The target is an antibiotic biosynthesis monooxygenase from Flavobacteriia: MTTKVITRLVHLQITIDRCADFEAFVGPRMGRIAAQPGCLGVRLLHGQPGHYFTVSEWVEEKDLEAYRDSSLFAEIWPTVKPWFAAKAEAWTTTQIPF

The starting binder is a nanobody, numbered sequentially along its chain: QVKLEESGGGLVQAGRSLRLSCAASEHMSSLRAMGWFRQAPGKERESVAVINLGDGTISYADSVKGRFTISRDNAKKTLYLQMNSLKPEDTAVYYCAARGKSSRTFISWGQGTQVTVSS

Structure prediction before any mutation:
């Protein structure tokens, strides 16, 4: 029996003057996200100035939902949200094999 | 695809311990992650413990932290779950799961082993 890995993509735009604060706050917490039940890994990526992405992988969608309901998420999201330059975007995907 | 076979389940009194084993058909070096999941009757399957074999990161469900320990023996291609201080709410079918290293996008599952904890 097999199932597909769940990949969660999040795009955040952070005001330029708060990018250092964002990285300093979120960076050390990435390990705690990676240790969430059912998490298979997480990456924090920086693109254009102010543009950040997280890519996380989960065994099942309910594992991602449990993370989003966790105390860790409740610590992170309200802290970073005031620094958003635009509304956050997120997608829950599965990989197409090739 | 990796094949997984669980063993070690059974009936046990609350407060006691069990150790589950999962034999894998491939060496751990070919795997990216392994873990234990469980499904109680009438409930959705939930994560119990997962180990990322690349960096060693381990996760546990809050309900089992401090009581359950995931470990592995690479030479025997075996994943373990040490379950201490068992409670009736730990009663479930326990599944081993694994993800290969290559560009594979799926998770292989074992057939499961029943754990029943009596009060």
């Amino acid at each position: 029996m097999t199932t597909k890995v769940i990949t969660r993509l999040v795009h955040l735009q952070i005001t330029i003057d708060r990018c250092a604060d964002f990285e300093a706050f979120v960076g050390p917490r990435m390990g705690r996200i990676a240790a969430q039940p059912g998490c298979l890994g997480v990456r924090l990526l920086h693109g254009q100035p102010g543009h950040y992405f997280t890519v996380s992988e989960w065994v099942e969608e309910k594992d991602l939902e449990a993370y989003r309901d966790s105390s860790l998420f409740a610590e992170i999201w309200p802290t970073v949200k005031p620094w958003f330059a635009a509304k956050a975007e997120a997608w829950t995907t599965t990989q197409i094999p090739f | 695809q990796v094949k997984l076979e669980e063993s070690g389940g059974g009936l046990v009194q609350a407060g006691r311990s069990l150790r589950l084993s999962c034999a894998a058909s491939e060496h751990m070096s070919s795997l990216r992650a392994m873990g234990w999941f469980r499904q109680a009757p009438g409930k959705e399957r939930e994560s119990v413990a997962v180990i990322n074999l690349g960096d060693g990161t381990i996760s546990y469900a809050d309900s089992v932290k401090g009581r359950f320990t995931i470990s592995r023996d690479n030479a025997k291609k075996t994943l373990y779950l040490q379950m201490n201080s068992l409670k009736p709410e730990d009663t479930a079918v326990y599944y081993c799961a694994a993800r290969g290293k290559s560009s594979r996008t799926f998770i292989s599952w074992g057939q499961g082993t029943q754990v029943t904890v009596s009060s």

All structures and binding outcomes here are computed predictions, and none comes from an assay.

Is S108→F bad news for the nanobody's predicted binding?

Yes, it ranks far below the parent, the best design so far and here the starting one. In CDR3, S108 only grazes target M1 and T2. With phenylalanine there, the complex cannot be modelled reliably, perhaps because a rigid ring is hard to accommodate.

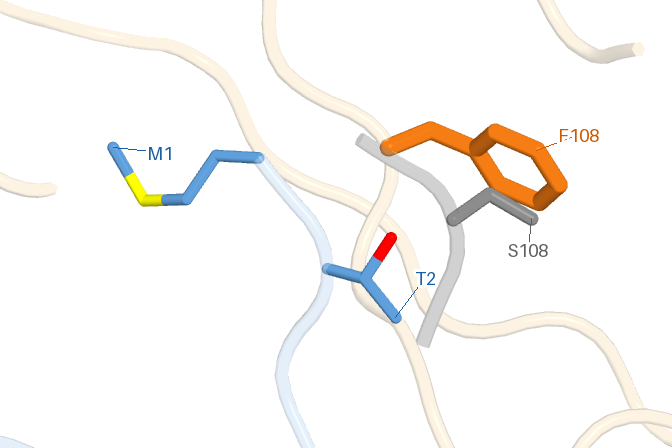
S108→F beside target M1 and T2, with the old side chain gray, the new one orange and target residues blue. In every panel, a dashed line is a polar contact in that particular model; the text counts only contacts that most of the models share.

Is F106→A with I107→Y a neutral change for modelled binding?

No, it is highly detrimental. In the parent's CDR3, F106 rests on target T2, while I107 forms a backbone hydrogen bond with target T3 and packs against V5 and V59. The variant has no dependable pose, and either removing one ring or adding the other could be responsible.

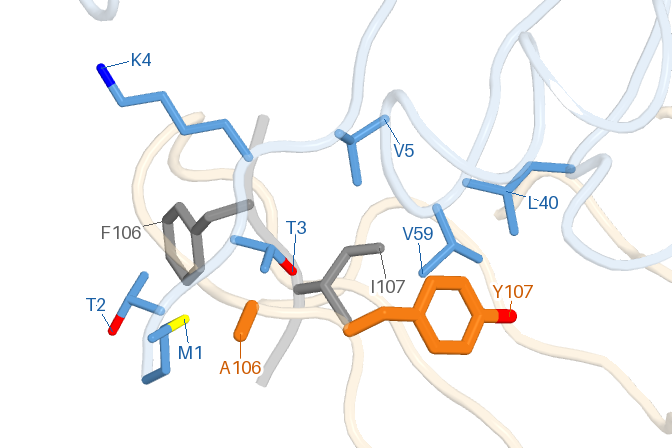
F106→A and I107→Y near target T2, T3, V5 and V59.

How should S59→T with I107→V rank against the parent in predicted binding?

Far below it. In CDR2, S59 lies against target A35 and Q36 and hydrogen-bonds to the Q36 backbone. Threonine adds a methyl group there, and valine shortens the binder's reach toward target V5 and V59. Although both mutations are conservative, no convincing complex emerges.

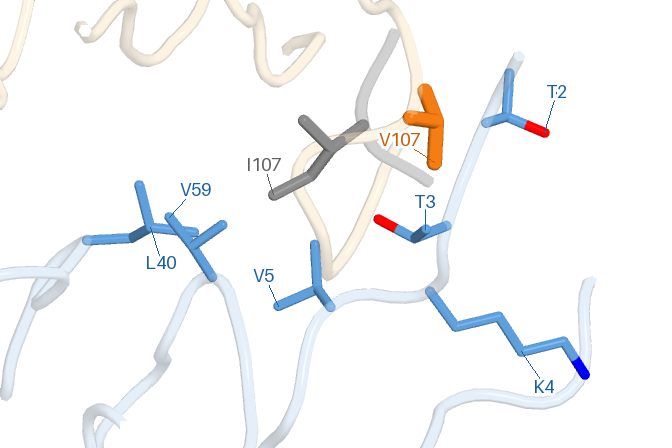
I107→V near target T3, V5 and V59, overlaid on the parent's pose.

Are T105→A, F106→W and S108→W expected to give the target a stronger partner?

No, a much weaker one. Binder T105 pairs its backbone with target V5 and touches Q95. The variant trims that side chain and puts two bulky rings where the parent meets target T2. Crowding is plausible, but the pose is too uncertain to show it.

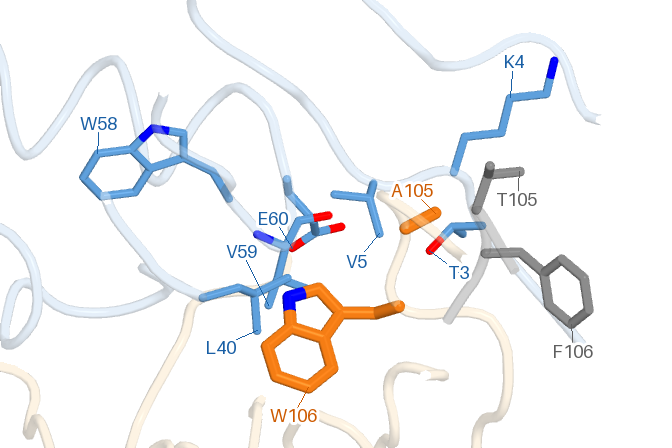
T105→A and F106→W near target K4, V5 and V59, overlaid on the parent's pose.

Is I107→E with S108→A an improvement or a regression in computed binding?

A large regression, with no reliable placement on the target. Glutamate brings a charge to where isoleucine meets the nonpolar target V5 and V59, which is probably costly. The effect of alanine at the lightly engaged position 108 cannot be separated out.

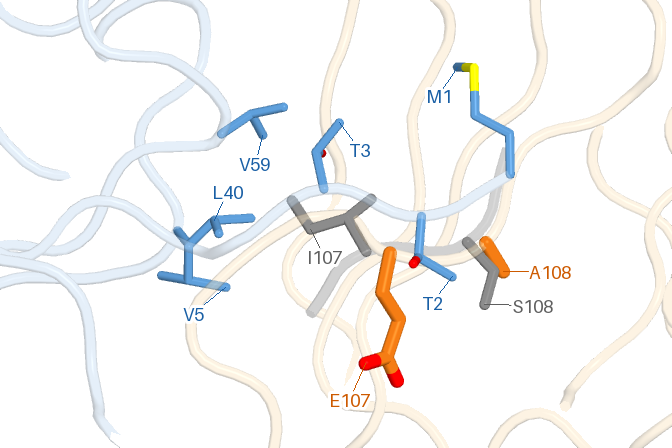
I107→E and S108→A near target T2, V5 and V59, overlaid on the parent's pose.

Which direction does predicted binding move with S59→M and I107→H?

Sharply downward. Methionine lacks the hydroxyl that bonds to target Q36, and histidine offers a polar ring to the target's two valines. Either may hurt, though there is no trustworthy structure to tell them apart.

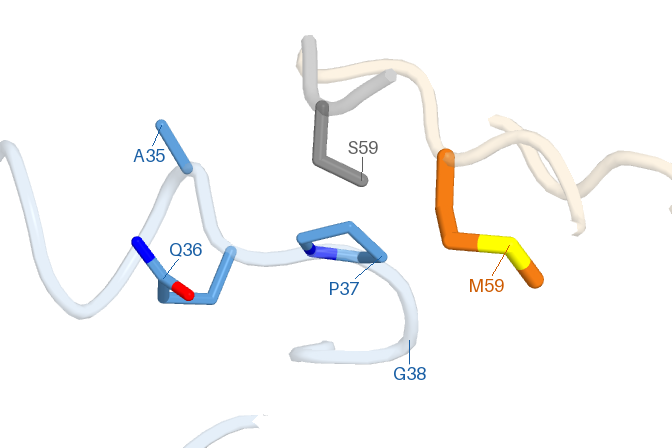
S59→M beside target A35, Q36 and P37.

Is S59→L alone bad news for modelled binding?

Yes, it ranks below the parent, and its pose is uncertain. Leucine is larger than serine and its side chain cannot bond to the target Q36 backbone, suggesting that a small polar residue suits this spot.

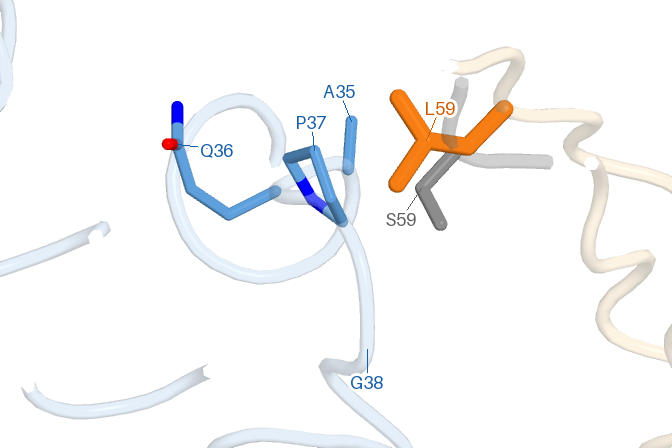
S59→L beside target A35, Q36 and P37.

Is S59→L with I107→S neutral as far as predicted binding goes?

No, it is very detrimental, and no clear pose results. The drop exceeds that of S59→L alone, which points to an added cost at binder position 107. Serine is probably too small and polar to cover target V5 and V59.

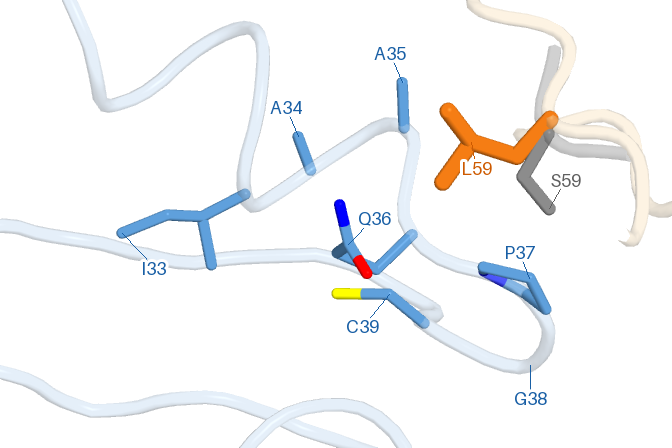
S59→L near target A35, Q36 and P37, overlaid on the parent's pose.

Where does the variant with A33→M, S59→L and T105→M rank in computed binding?

Below the parent. In CDR1, A33 just brushes target L40, while binder T105 touches target Q95. The new contacts cannot be placed with confidence, and since S59→L loses by itself, the two methionines can only be said not to rescue it.

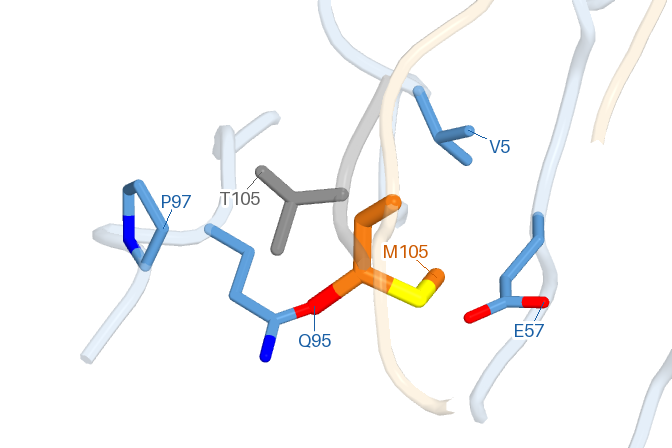
T105→M near target V5, Q95 and P97.

Do T105→G and S108→M make a stronger predicted partner for the target?

Yes, a much stronger one, and this variant becomes the parent. G105 gives up packing against target Q95 but keeps the backbone bond to V5. M108 settles on target T2, which serine hardly reaches, and binder R104 gains contact with target P97. Glycine may let the loop adjust while flexible methionine adds packing, but neither mutation is tested alone.

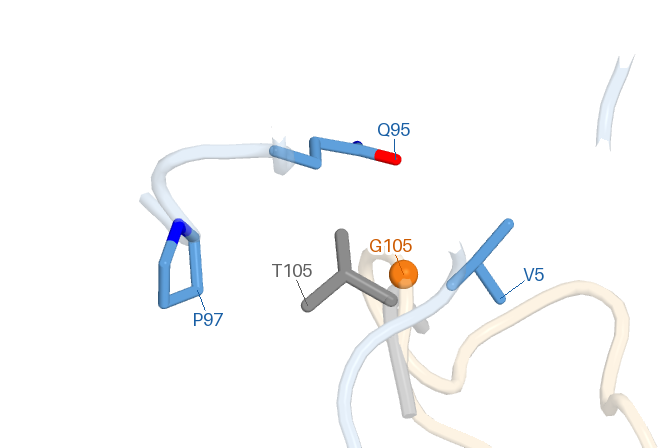
T105→G near target V5, Q95 and P97.

Do S59→P, R99→Y and I107→V bring an improvement or a regression in modelled binding?

A large regression. P59 still touches target A35 but loses the bond to Q36, and binder T57 loses target A34. In CDR3, Y99 replaces a salt bridge to target E57 with a hydrogen bond, and V107 keeps target T3 and V59 but loses V5. A new backbone bond from binder G105 to target Q95 evidently does not compensate.

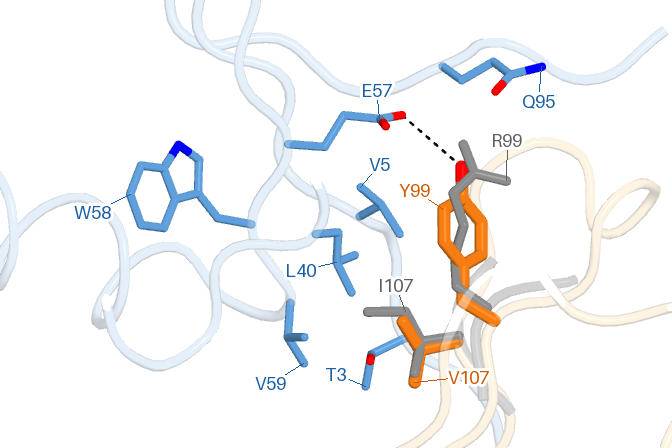
R99→Y and I107→V near target V5, E57 and V59.

Which way does predicted binding move with R32→K, R99→Y and I107→L?

Upward, and all three enter the parent. In CDR1, K32 skims target E57, as arginine does. Y99 keeps packing on target V5 and L40, and trades the E57 salt bridge for packing and a hydrogen bond. L107 holds target T3 and V59 but loses V5, and binder G105 again bonds to target Q95. Since the previous variant shares most of these changes, its loss more likely stems from proline at 59 or the shorter valine at 107.

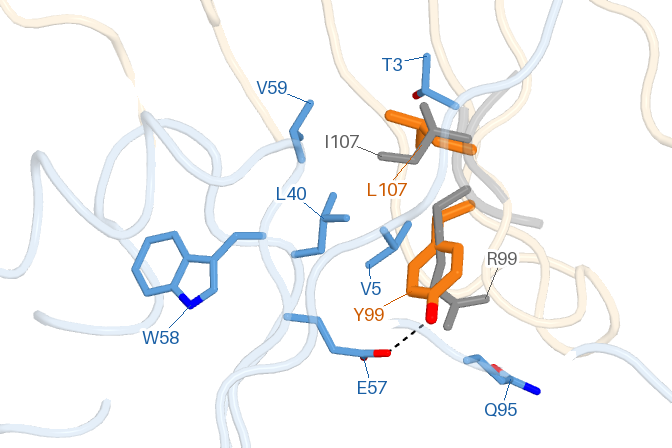
R99→Y and I107→L near target V5, L40, E57 and V59.

Is L107→Y bad news for computed binding?

Yes, very bad. Leucine pairs its backbone with target T3 and rests against V59, whereas tyrosine yields no credible complex. This single mutation suggests that the site has room for an aliphatic side chain but not a large ring with a polar tip.

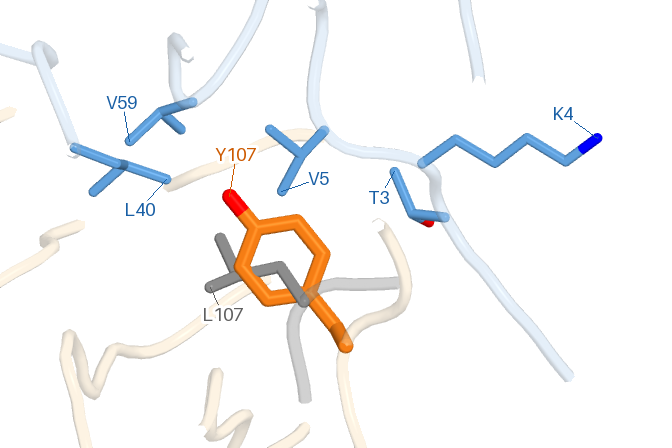
L107→Y near target T3, V5 and V59.

Is V50→A with T57→V a neutral change in predicted binding?

No, this CDR2 pair is strongly detrimental. A50 loses valine's light touch on target C39 and L40, while V57 meets target A34 and A35 just as threonine does. These small contact changes do not explain so large a drop.

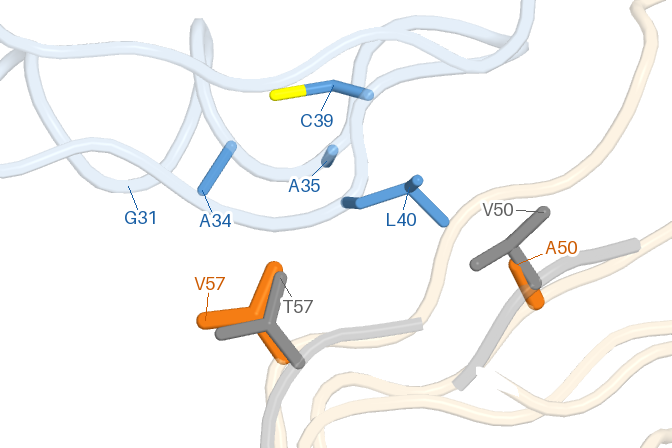
V50→A and T57→V near target A34, A35, C39 and L40.

How does V50→L rank against the parent in modelled binding?

About level, so the parent keeps valine. Leucine turns a glancing contact into packing against target G38 and L40, but binder S47 loses its hydrogen bond to the G38 backbone. The gain and the loss may cancel.

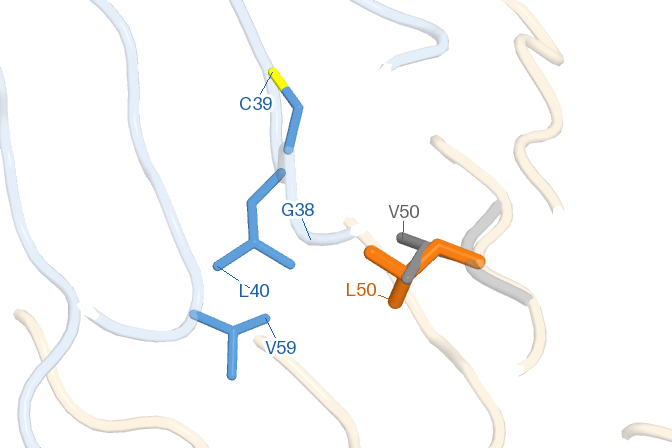
V50→L beside target G38, C39 and L40.

Are N52→Y, G105→E and M108→T expected to make a stronger partner?

No, a far weaker one, with no well-defined pose. In the parent, N52 of CDR2 grazes target L40 and G41, G105 bonds through its backbone to target V5 and Q95, and M108 covers target T2. Replacing both residues from an earlier gain may be the cause, but so may the bulky tyrosine.

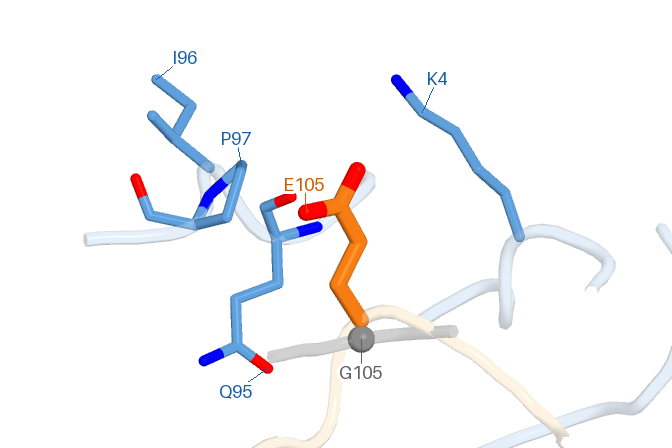
G105→E near target K4, Q95 and P97.

Is F106→P an improvement or a regression in predicted binding?

A severe regression. F106 now spans target T2, K4 and P97, and proline retains only T2. Binder G105 also loses its backbone bond to target V5, and binder R104 its bond to the target F98 backbone. Proline's constrained backbone probably distorts the surrounding loop.

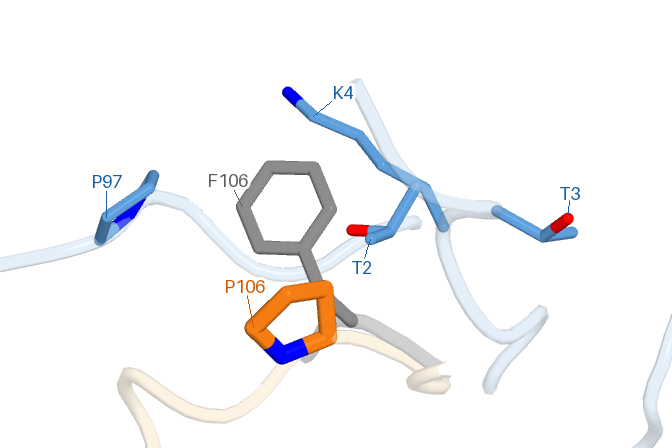
F106→P beside target T2, K4 and P97.

Which direction does computed binding move with N52→Q?

Upward, and Q52 joins the parent. Where asparagine only skims target L40 and G41, glutamine packs against L40 and hydrogen-bonds to the backbones of target A34 and C39. One extra methylene appears to bring the same amide group within reach.

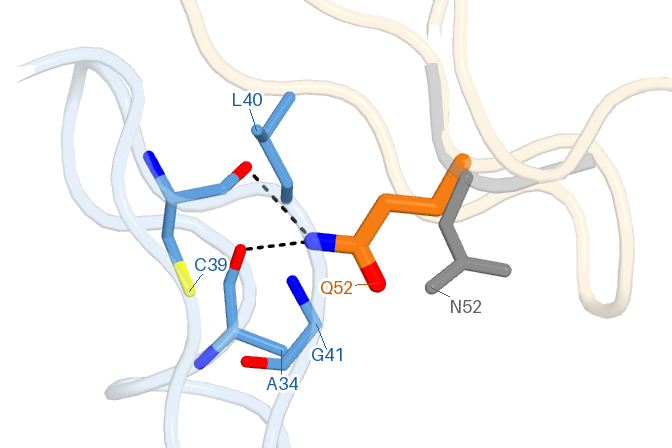
N52→Q near target A34, C39 and L40.

Are T57→Y and S59→Y bad news for predicted binding?

Yes, the variant ranks below the parent. Position 57 shifts from target A34 and A35 to G31 and A34. S59 by now touches only target A35, and tyrosine adds Q36 and P37. Broader contact brings no benefit here, and the contacts do not show why.

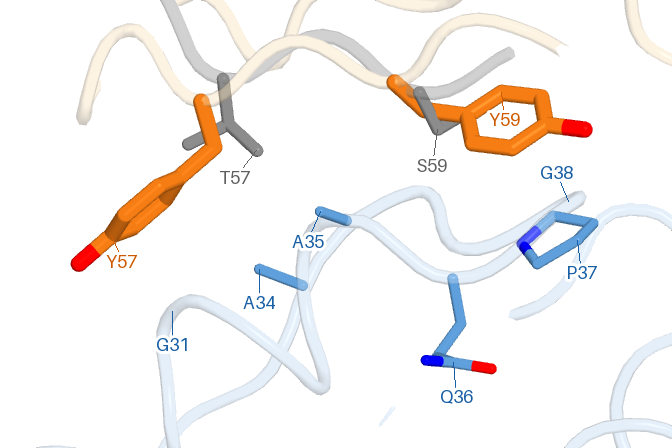
T57→Y and S59→Y near target G31, A34, A35, Q36 and P37.

Which design comes out best overall?

It carries R32→K, N52→Q, R99→Y, T105→G, I107→L and S108→M, and its predicted binding is far better than the start's: QVKLEESGGGLVQAGRSLRLSCAASEHMSSLKAMGWFRQAPGKERESVAVIQLGDGTISYADSVKGRFTISRDNAKKTLYLQMNSLKPEDTAVYYCAAYGKSSRGFLMWGQGTQVTVSS

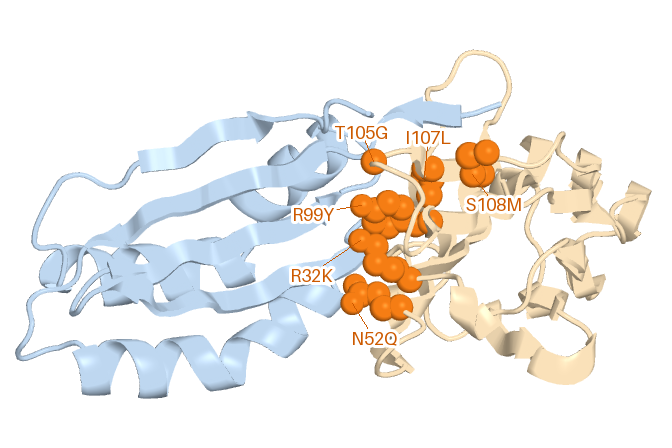
The whole final complex, with the target pale blue, the binder pale orange and side chains that differ from the start as orange spheres.

What does this target want from a binder?

The predictions favor backbone pairing with the target's N-terminal segment, through binder G105, L107 and W109 opposite target V5, T3 and M1. They favor glycine at 105 together with methionine at 108, phenylalanine at 106, and leucine or isoleucine at 107. Nearby, binder R104 holds target P97 and F98, while Y99 hydrogen-bonds to target E57 and K32 forms a salt bridge with it in the final model.

In CDR2, they favor an amide at 52 long enough to reach the target backbone, valine or leucine at 50, and small polar residues at 57 and 59. The framework, never varied here, also contributes, with binder F37 on target V59, E44 paired with target K62, and S47 bonded to target G38.

The predictions disfavor proline at 106, tyrosine at 107, phenylalanine at 108 and leucine at 59, each of which loses on its own. Short, polar or charged residues at 107 also look worth avoiding, though that evidence comes from combined mutations.